Side-chain recognition at the surface of an archaeal NurA domain

A tryptophan sits on a helix of the target, a NurA domain-containing protein from Archaea, with several arginines and glutamates on the neighboring turns. A 69-residue minibinder was varied against this surface. All structures and outcomes described here came from computational prediction, and none was measured at the bench.

Target sequence: MAEEAKELAELKKYLEERVTVLQRELDILRALLKLVDEALSKASFKPAFELLEPQPSAEENVMLVASRNGRVLGRMYVGPDYVRIEPSPEIAFDVNTPPFKAFFIDKVLEPMKAKDREAAEKGLLDPDRVMDYYVHTEGDILRYVLVKNVVDERRVRELRSAIRWTFERMLERMKR

Starting binder: SYEGMTPEERKIAETIEFMQDFLQEFGEDHPEDVDEMFFRILRAAKRALAEGDLERADRLVTKAMDRIH

Predicted complex (target, then binder):
């Protein structure tokens, strides 16, 4: 039907835009890895990050994830419709450490997704706008969590508080 | 076993403790987002766990989180 073809064309356009965004992120990460590799190769830690500081992230929707005693556990990057959470690079968070799965995944992220899926099934929410998330690891070590389709400030507050609490508890478990 | 709990019971009990601790902290920072009903639901989940009703305990834990969303 003509309406079905239009819907598929709109989906294709959305997917192409997402691919483009992800390719740009990948390019940025590859460039950063190259700079880190060069710095490590020279054994000199001149502040190459001053050239990268322009992610002047203090203003660009960067929220620090810090323990109550002030230790930085990670950063939360808030975009117009997504949130990306990166643990601090010096902390190797093992995703098998409670409460990452039992709380953050199973009781924070999955219920948000389930609620949006239900709304989409009822026609109250565009299927394109259902919250989803990706957990990227290297082995068991968390590299980032990407949460898509988050525009609600309440959800952003919840995510920031939940991940701060989660990382803090994970760190305590890892030290023991 | 310690506490007399199976591994599944212990996992649910630990999750309830995580949520209570989190909600206490979250409610101090964001009092508009947390009310006493959250804690009542979690106490009911604890009772369901003590009665061995693991499915009901898990559903109640999930229900408590749904109130934030």

Each design was made from, and compared with, the best so far, called the working design. The starting binder had no reliably predicted position on the target.

The first design carried D21M in binder helix 1, where no partner could yet be assigned to Asp21. It scored below the start and was set aside. Its placement was equally uncertain, so no contact explained the decline.

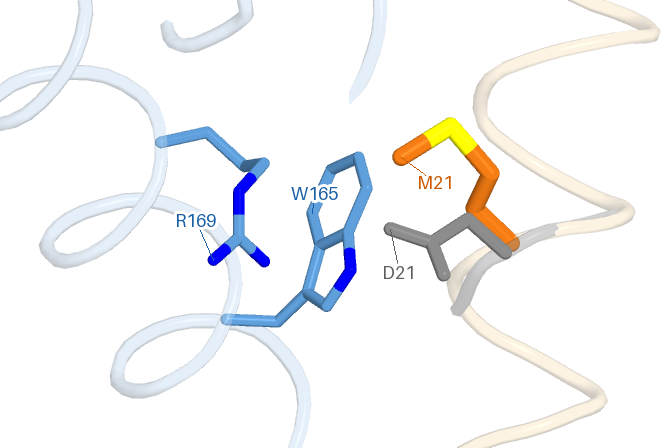
D21M is shown with target Trp165 and Arg169, with the old side chain gray, the new one orange and target residues blue. Only one of the repeated predictions is pictured each time, with dashes for its possible hydrogen bonds; some don't hold up in repeat predictions, and the text doesn't count them.

F26Y added a hydroxyl to Phe26, another helix 1 residue without assignable contacts. Computed binding went up, and this became the working design. The binder now took a defined position, with Tyr26 against target Glu158 and Ser161. A more polar ring may have suited these polar neighbors, though no hydrogen bond accounted for the gain.

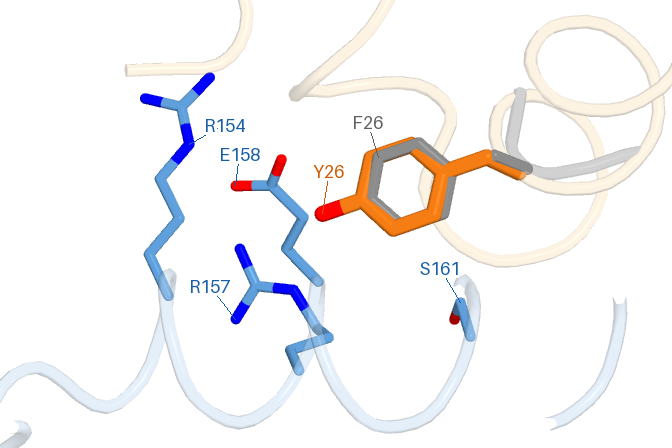
F26Y is shown with target Arg154, Arg157, Glu158 and Ser161.

E14S/E28K replaced two helix 1 acids: Glu14, which formed a salt bridge with target Arg173, and Glu28, which grazed target Arg68. The design scored far below the working design and could not be placed reliably. Removing an ion pair and setting lysine near arginine were both plausible causes, but their effects could not be separated.

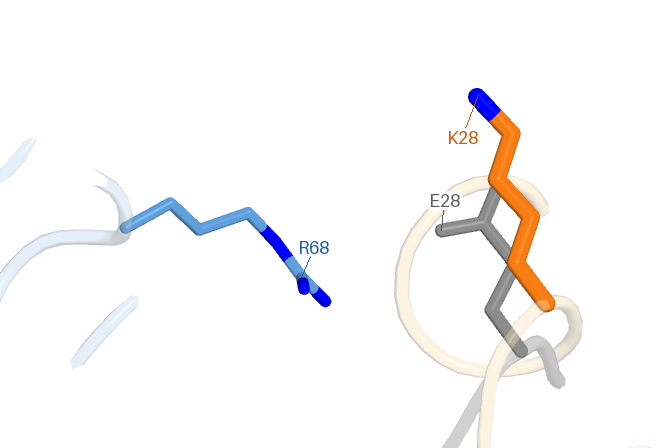
E28K is overlaid on the earlier pose beside target Arg68.

E14T/E25K again replaced Glu14, along with binder Glu25, which lay against target Arg68 and Trp165, paired with Arg68 and Arg169, and sat near the like charge of Glu168. Computed binding went down sharply. No dependable complex emerged, suggesting that any attraction between lysine and target Glu168 was poor compensation for the lost salt bridges.

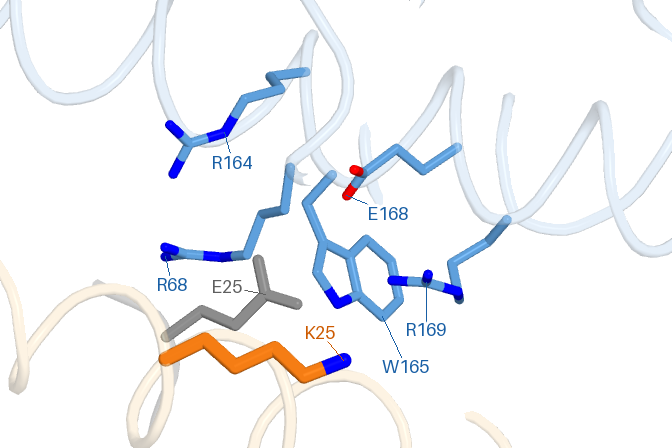
E25K is overlaid on the earlier pose among target Arg68, Trp165, Glu168 and Arg169.

F18L/M65Y altered two binder helices. Phe18 in helix 1 rested on target Pro98, Pro99, Phe103 and Trp165, while Met65 in helix 3 met target Lys107 and Val108. The pair was inferior by the score and left the binder's position unresolved. Leucine may have covered too little surface, or tyrosine may have fitted poorly in place of flexible methionine.

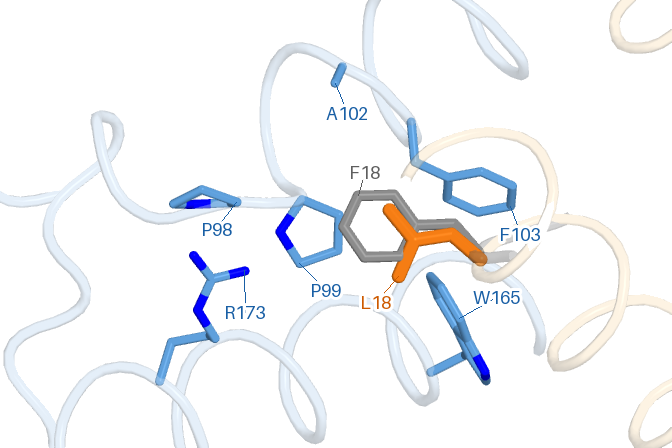
F18L is shown with target Pro98, Pro99, Phe103 and Trp165.

T15S/H30R changed Thr15 in helix 1, which touched target Lys107, and the loop residue His30, which touched target Arg157. It scored far below the working design, with no trustworthy placement. Repulsion between arginines was a likely contributor, although loss of the threonine methyl group could also have mattered.

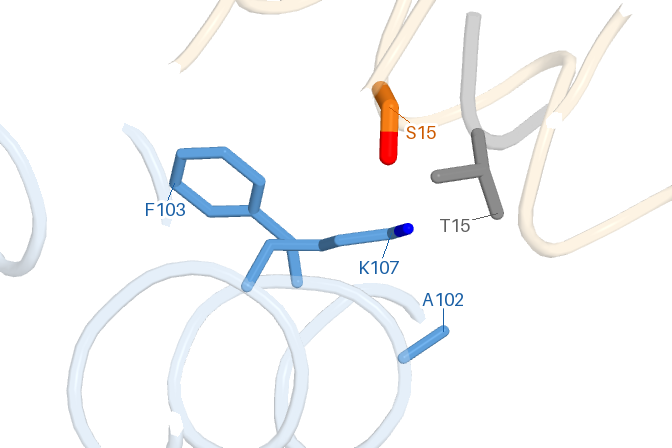
T15S is shown with target Ala102, Phe103 and Lys107.

F22Y modified a helix 1 ring seated among target Phe103, Ser161, Ala162 and Trp165. Computed binding was essentially unchanged, and Phe22 was retained. Tyrosine kept all four partners, though binder Phe18 lost touch with target Phe103. The site apparently tolerated the hydroxyl without profiting from it.

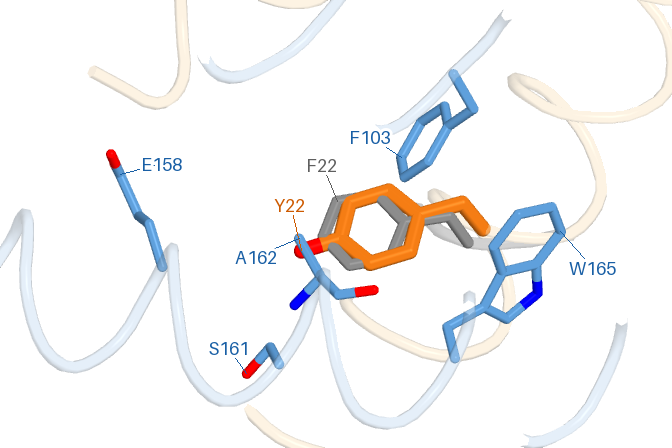
F22Y is shown with target Phe103, Ser161, Ala162 and Trp165.

D33E lengthened a loop acid that leaned on target Arg154 and formed salt bridges with it and Arg157. The design scored about level and was not adopted. Glu33 kept only the Arg157 bridge, while binder Glu25 gained one with target Arg164, perhaps balancing the loss.

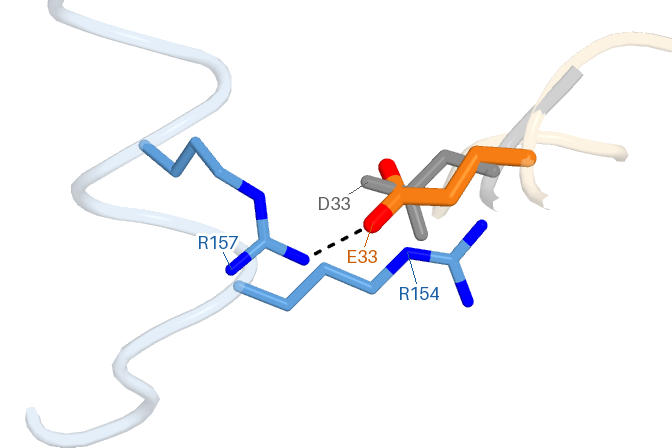
D33E is shown with target Arg154 and Arg157.

F18W enlarged the ring lying on target Pro98, Pro99, Phe103 and Trp165. It was superior by the score and was carried forward. Trp18 kept those partners and reached target Ala102, so the broader indole probably covered this nonpolar patch more fully. Meanwhile binder Glu25 left target Trp165 and exchanged its bridge to Arg169 for one to Arg164.

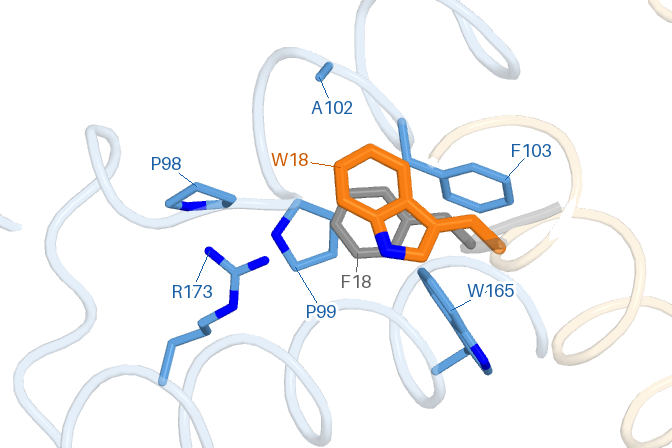
F18W is shown with target Pro98, Pro99, Ala102, Phe103 and Trp165.

D33Q put an amide in place of Asp33, which paired with target Arg154 and Arg157 and also met Arg154 through packing and a backbone hydrogen bond. Computed binding went down. Gln33 only brushed the two arginines, and binder Trp18 lost target Ala102. Since the similarly sized glutamate had been tolerated, the missing charge was the likely cause.

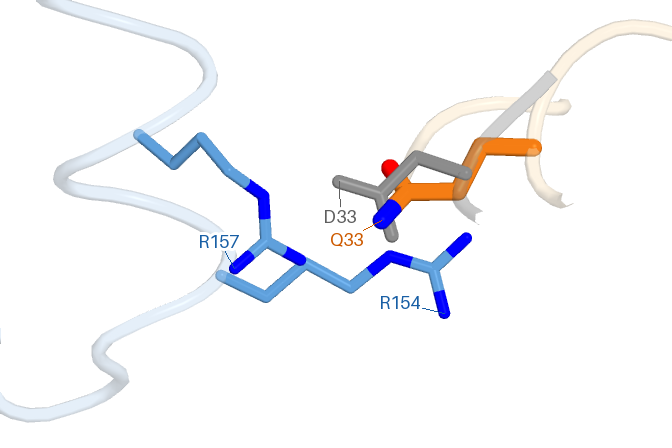
D33Q is shown with target Arg154 and Arg157.

F22S substituted a small polar side chain for the ring held among target Phe103, Ser161, Ala162 and Trp165. This design was far inferior by the score, and its position could not be established. With tyrosine accepted and serine not, the ring's nonpolar bulk appeared to be what mattered.

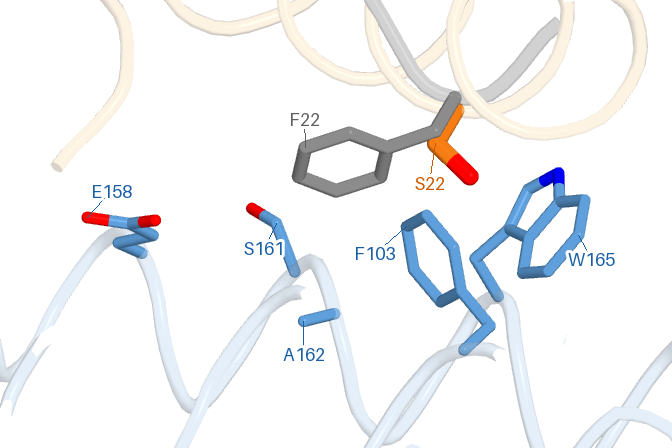
F22S is overlaid on the earlier pose among target Phe103, Ser161, Ala162 and Trp165.

Y26F/E28N removed the hydroxyl from Tyr26, which lay on target Glu158 and Ser161, and the charge from Glu28, by then paired with target Arg68. The score hardly moved, and neither change was kept. Phe26 held both contacts and added target Arg157, while Asn28 found no steady partner. Unless the changes offset each other, both hydroxyl and charge were dispensable here, despite tyrosine's earlier advantage.

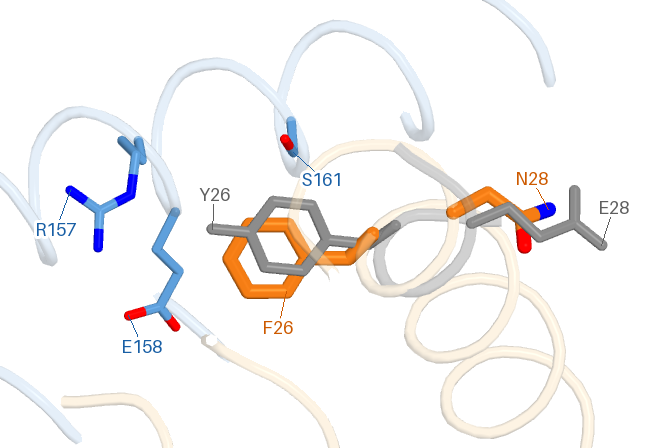
Y26F/E28N is shown with target Arg157, Glu158 and Ser161, with the old binder overlaid on the new pose.

Y26G removed the whole side chain facing target Glu158 and Ser161. Computed binding went down steeply, and no reliable pose remained. Lost ring packing was probably responsible, perhaps compounded by glycine's tendency to loosen a helix.

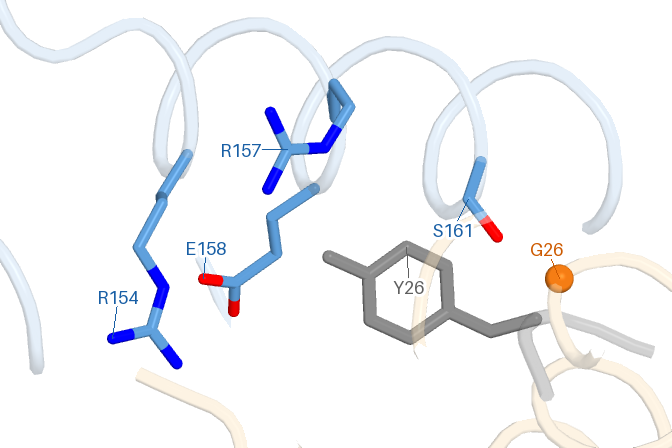
Y26G is shown with target Arg154, Arg157, Glu158 and Ser161.

D29E extended a helix 1 acid paired with target Arg164. It scored on a par with the working design, which kept Asp29. Glu29 preserved the bridge and added a hydrogen bond to target Ser161, suggesting that either length of acid would serve.

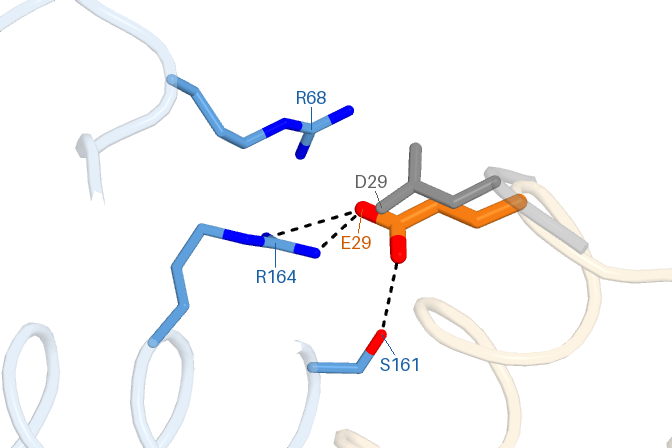
D29E is shown with target Arg68, Ser161 and Arg164.

T15I/I68L changed Thr15, against target Lys107, and Ile68 in helix 3, against target Glu158. The pair scored above the working design, and both changes were kept. Each position retained its partner, and Leu68 added a backbone hydrogen bond to target Arg154, although binder Trp18 lost target Ala102. Better packing along the lysine's carbon chain or better seating of helix 3 could have contributed, but neither change was tested alone.

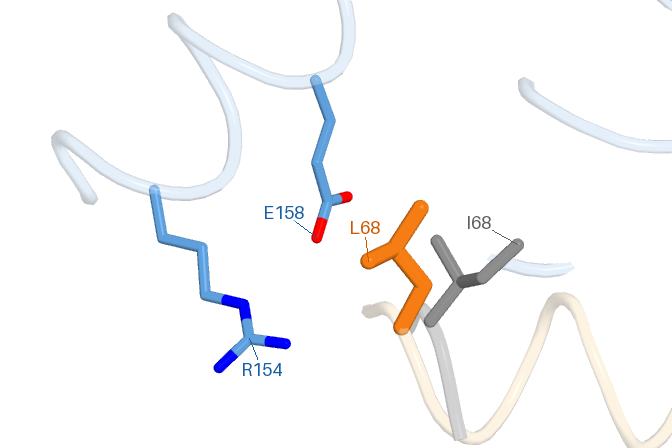
I68L is shown with target Arg154 and Glu158.

M19A shortened a helix 1 side chain that pressed on target Phe103. Computed binding went up greatly, and the change was kept. Ala19 scarcely reached Phe103, but binder Met65 now met that ring, giving up target Val108. Binder Ile15 gained target Ala102, and binder His69 formed a hydrogen bond to the target backbone at Lys107. The methionine at position 19 had probably kept its neighbors from settling against the surface.

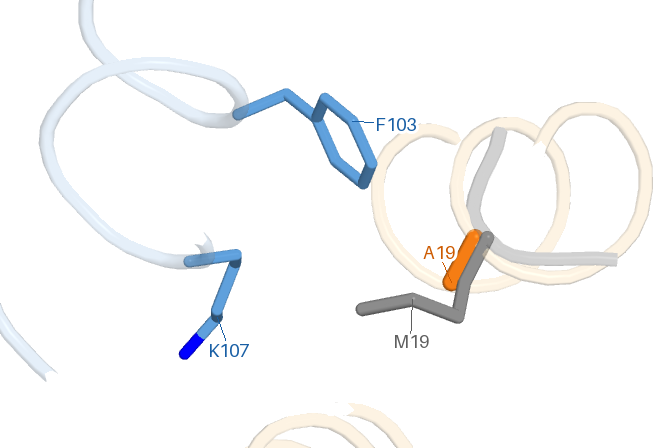
M19A is shown with target Phe103 and Lys107.

The best design overall carried T15I/F18W/M19A/F26Y/I68L. It scored far above the start and had a confidently predicted interface.

Final binder: SYEGMTPEERKIAEIIEWAQDFLQEYGEDHPEDVDEMFFRILRAAKRALAEGDLERADRLVTKAMDRLH

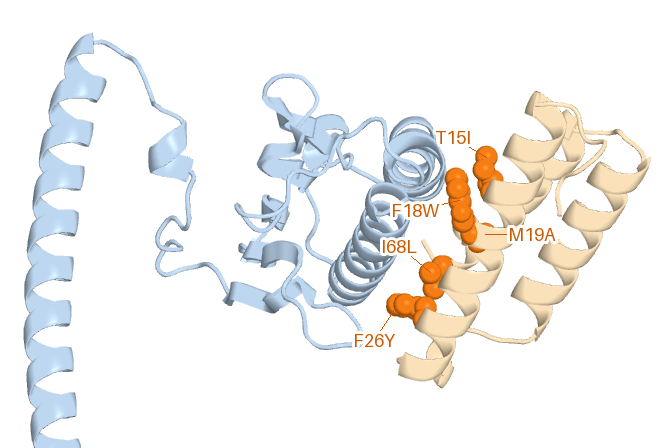
The final complex is shown with the target pale blue, the binder pale orange and the side chains that differ from the start as orange spheres.

The predictions favored a row of aromatic side chains on binder helix 1: tryptophan at 18 and phenylalanine or tyrosine at 22, both against target Phe103 and Trp165, and a ring at 26 over target Glu158 and Ser161. Beside them, small alanine was preferred to methionine at 19, and Ile15 and Leu68 were favored as a pair. Binder Asp58, Val61 and Thr62, never varied, gathered around target Lys107, while binder Met65 and His69 extended the packing.

Around this core, the predictions favored binder acids facing target arginines: Glu14 with Arg173, Asp21 with Arg169, Glu25 and Asp29 with Arg68 and Arg164, and Asp33 with Arg154 and Arg157. They argued against stripping the rings at 22 or 26 and against neutralizing 21 or 33. On the evidence of paired changes only, they also discouraged positive charge at binder positions 25, 28 and 30.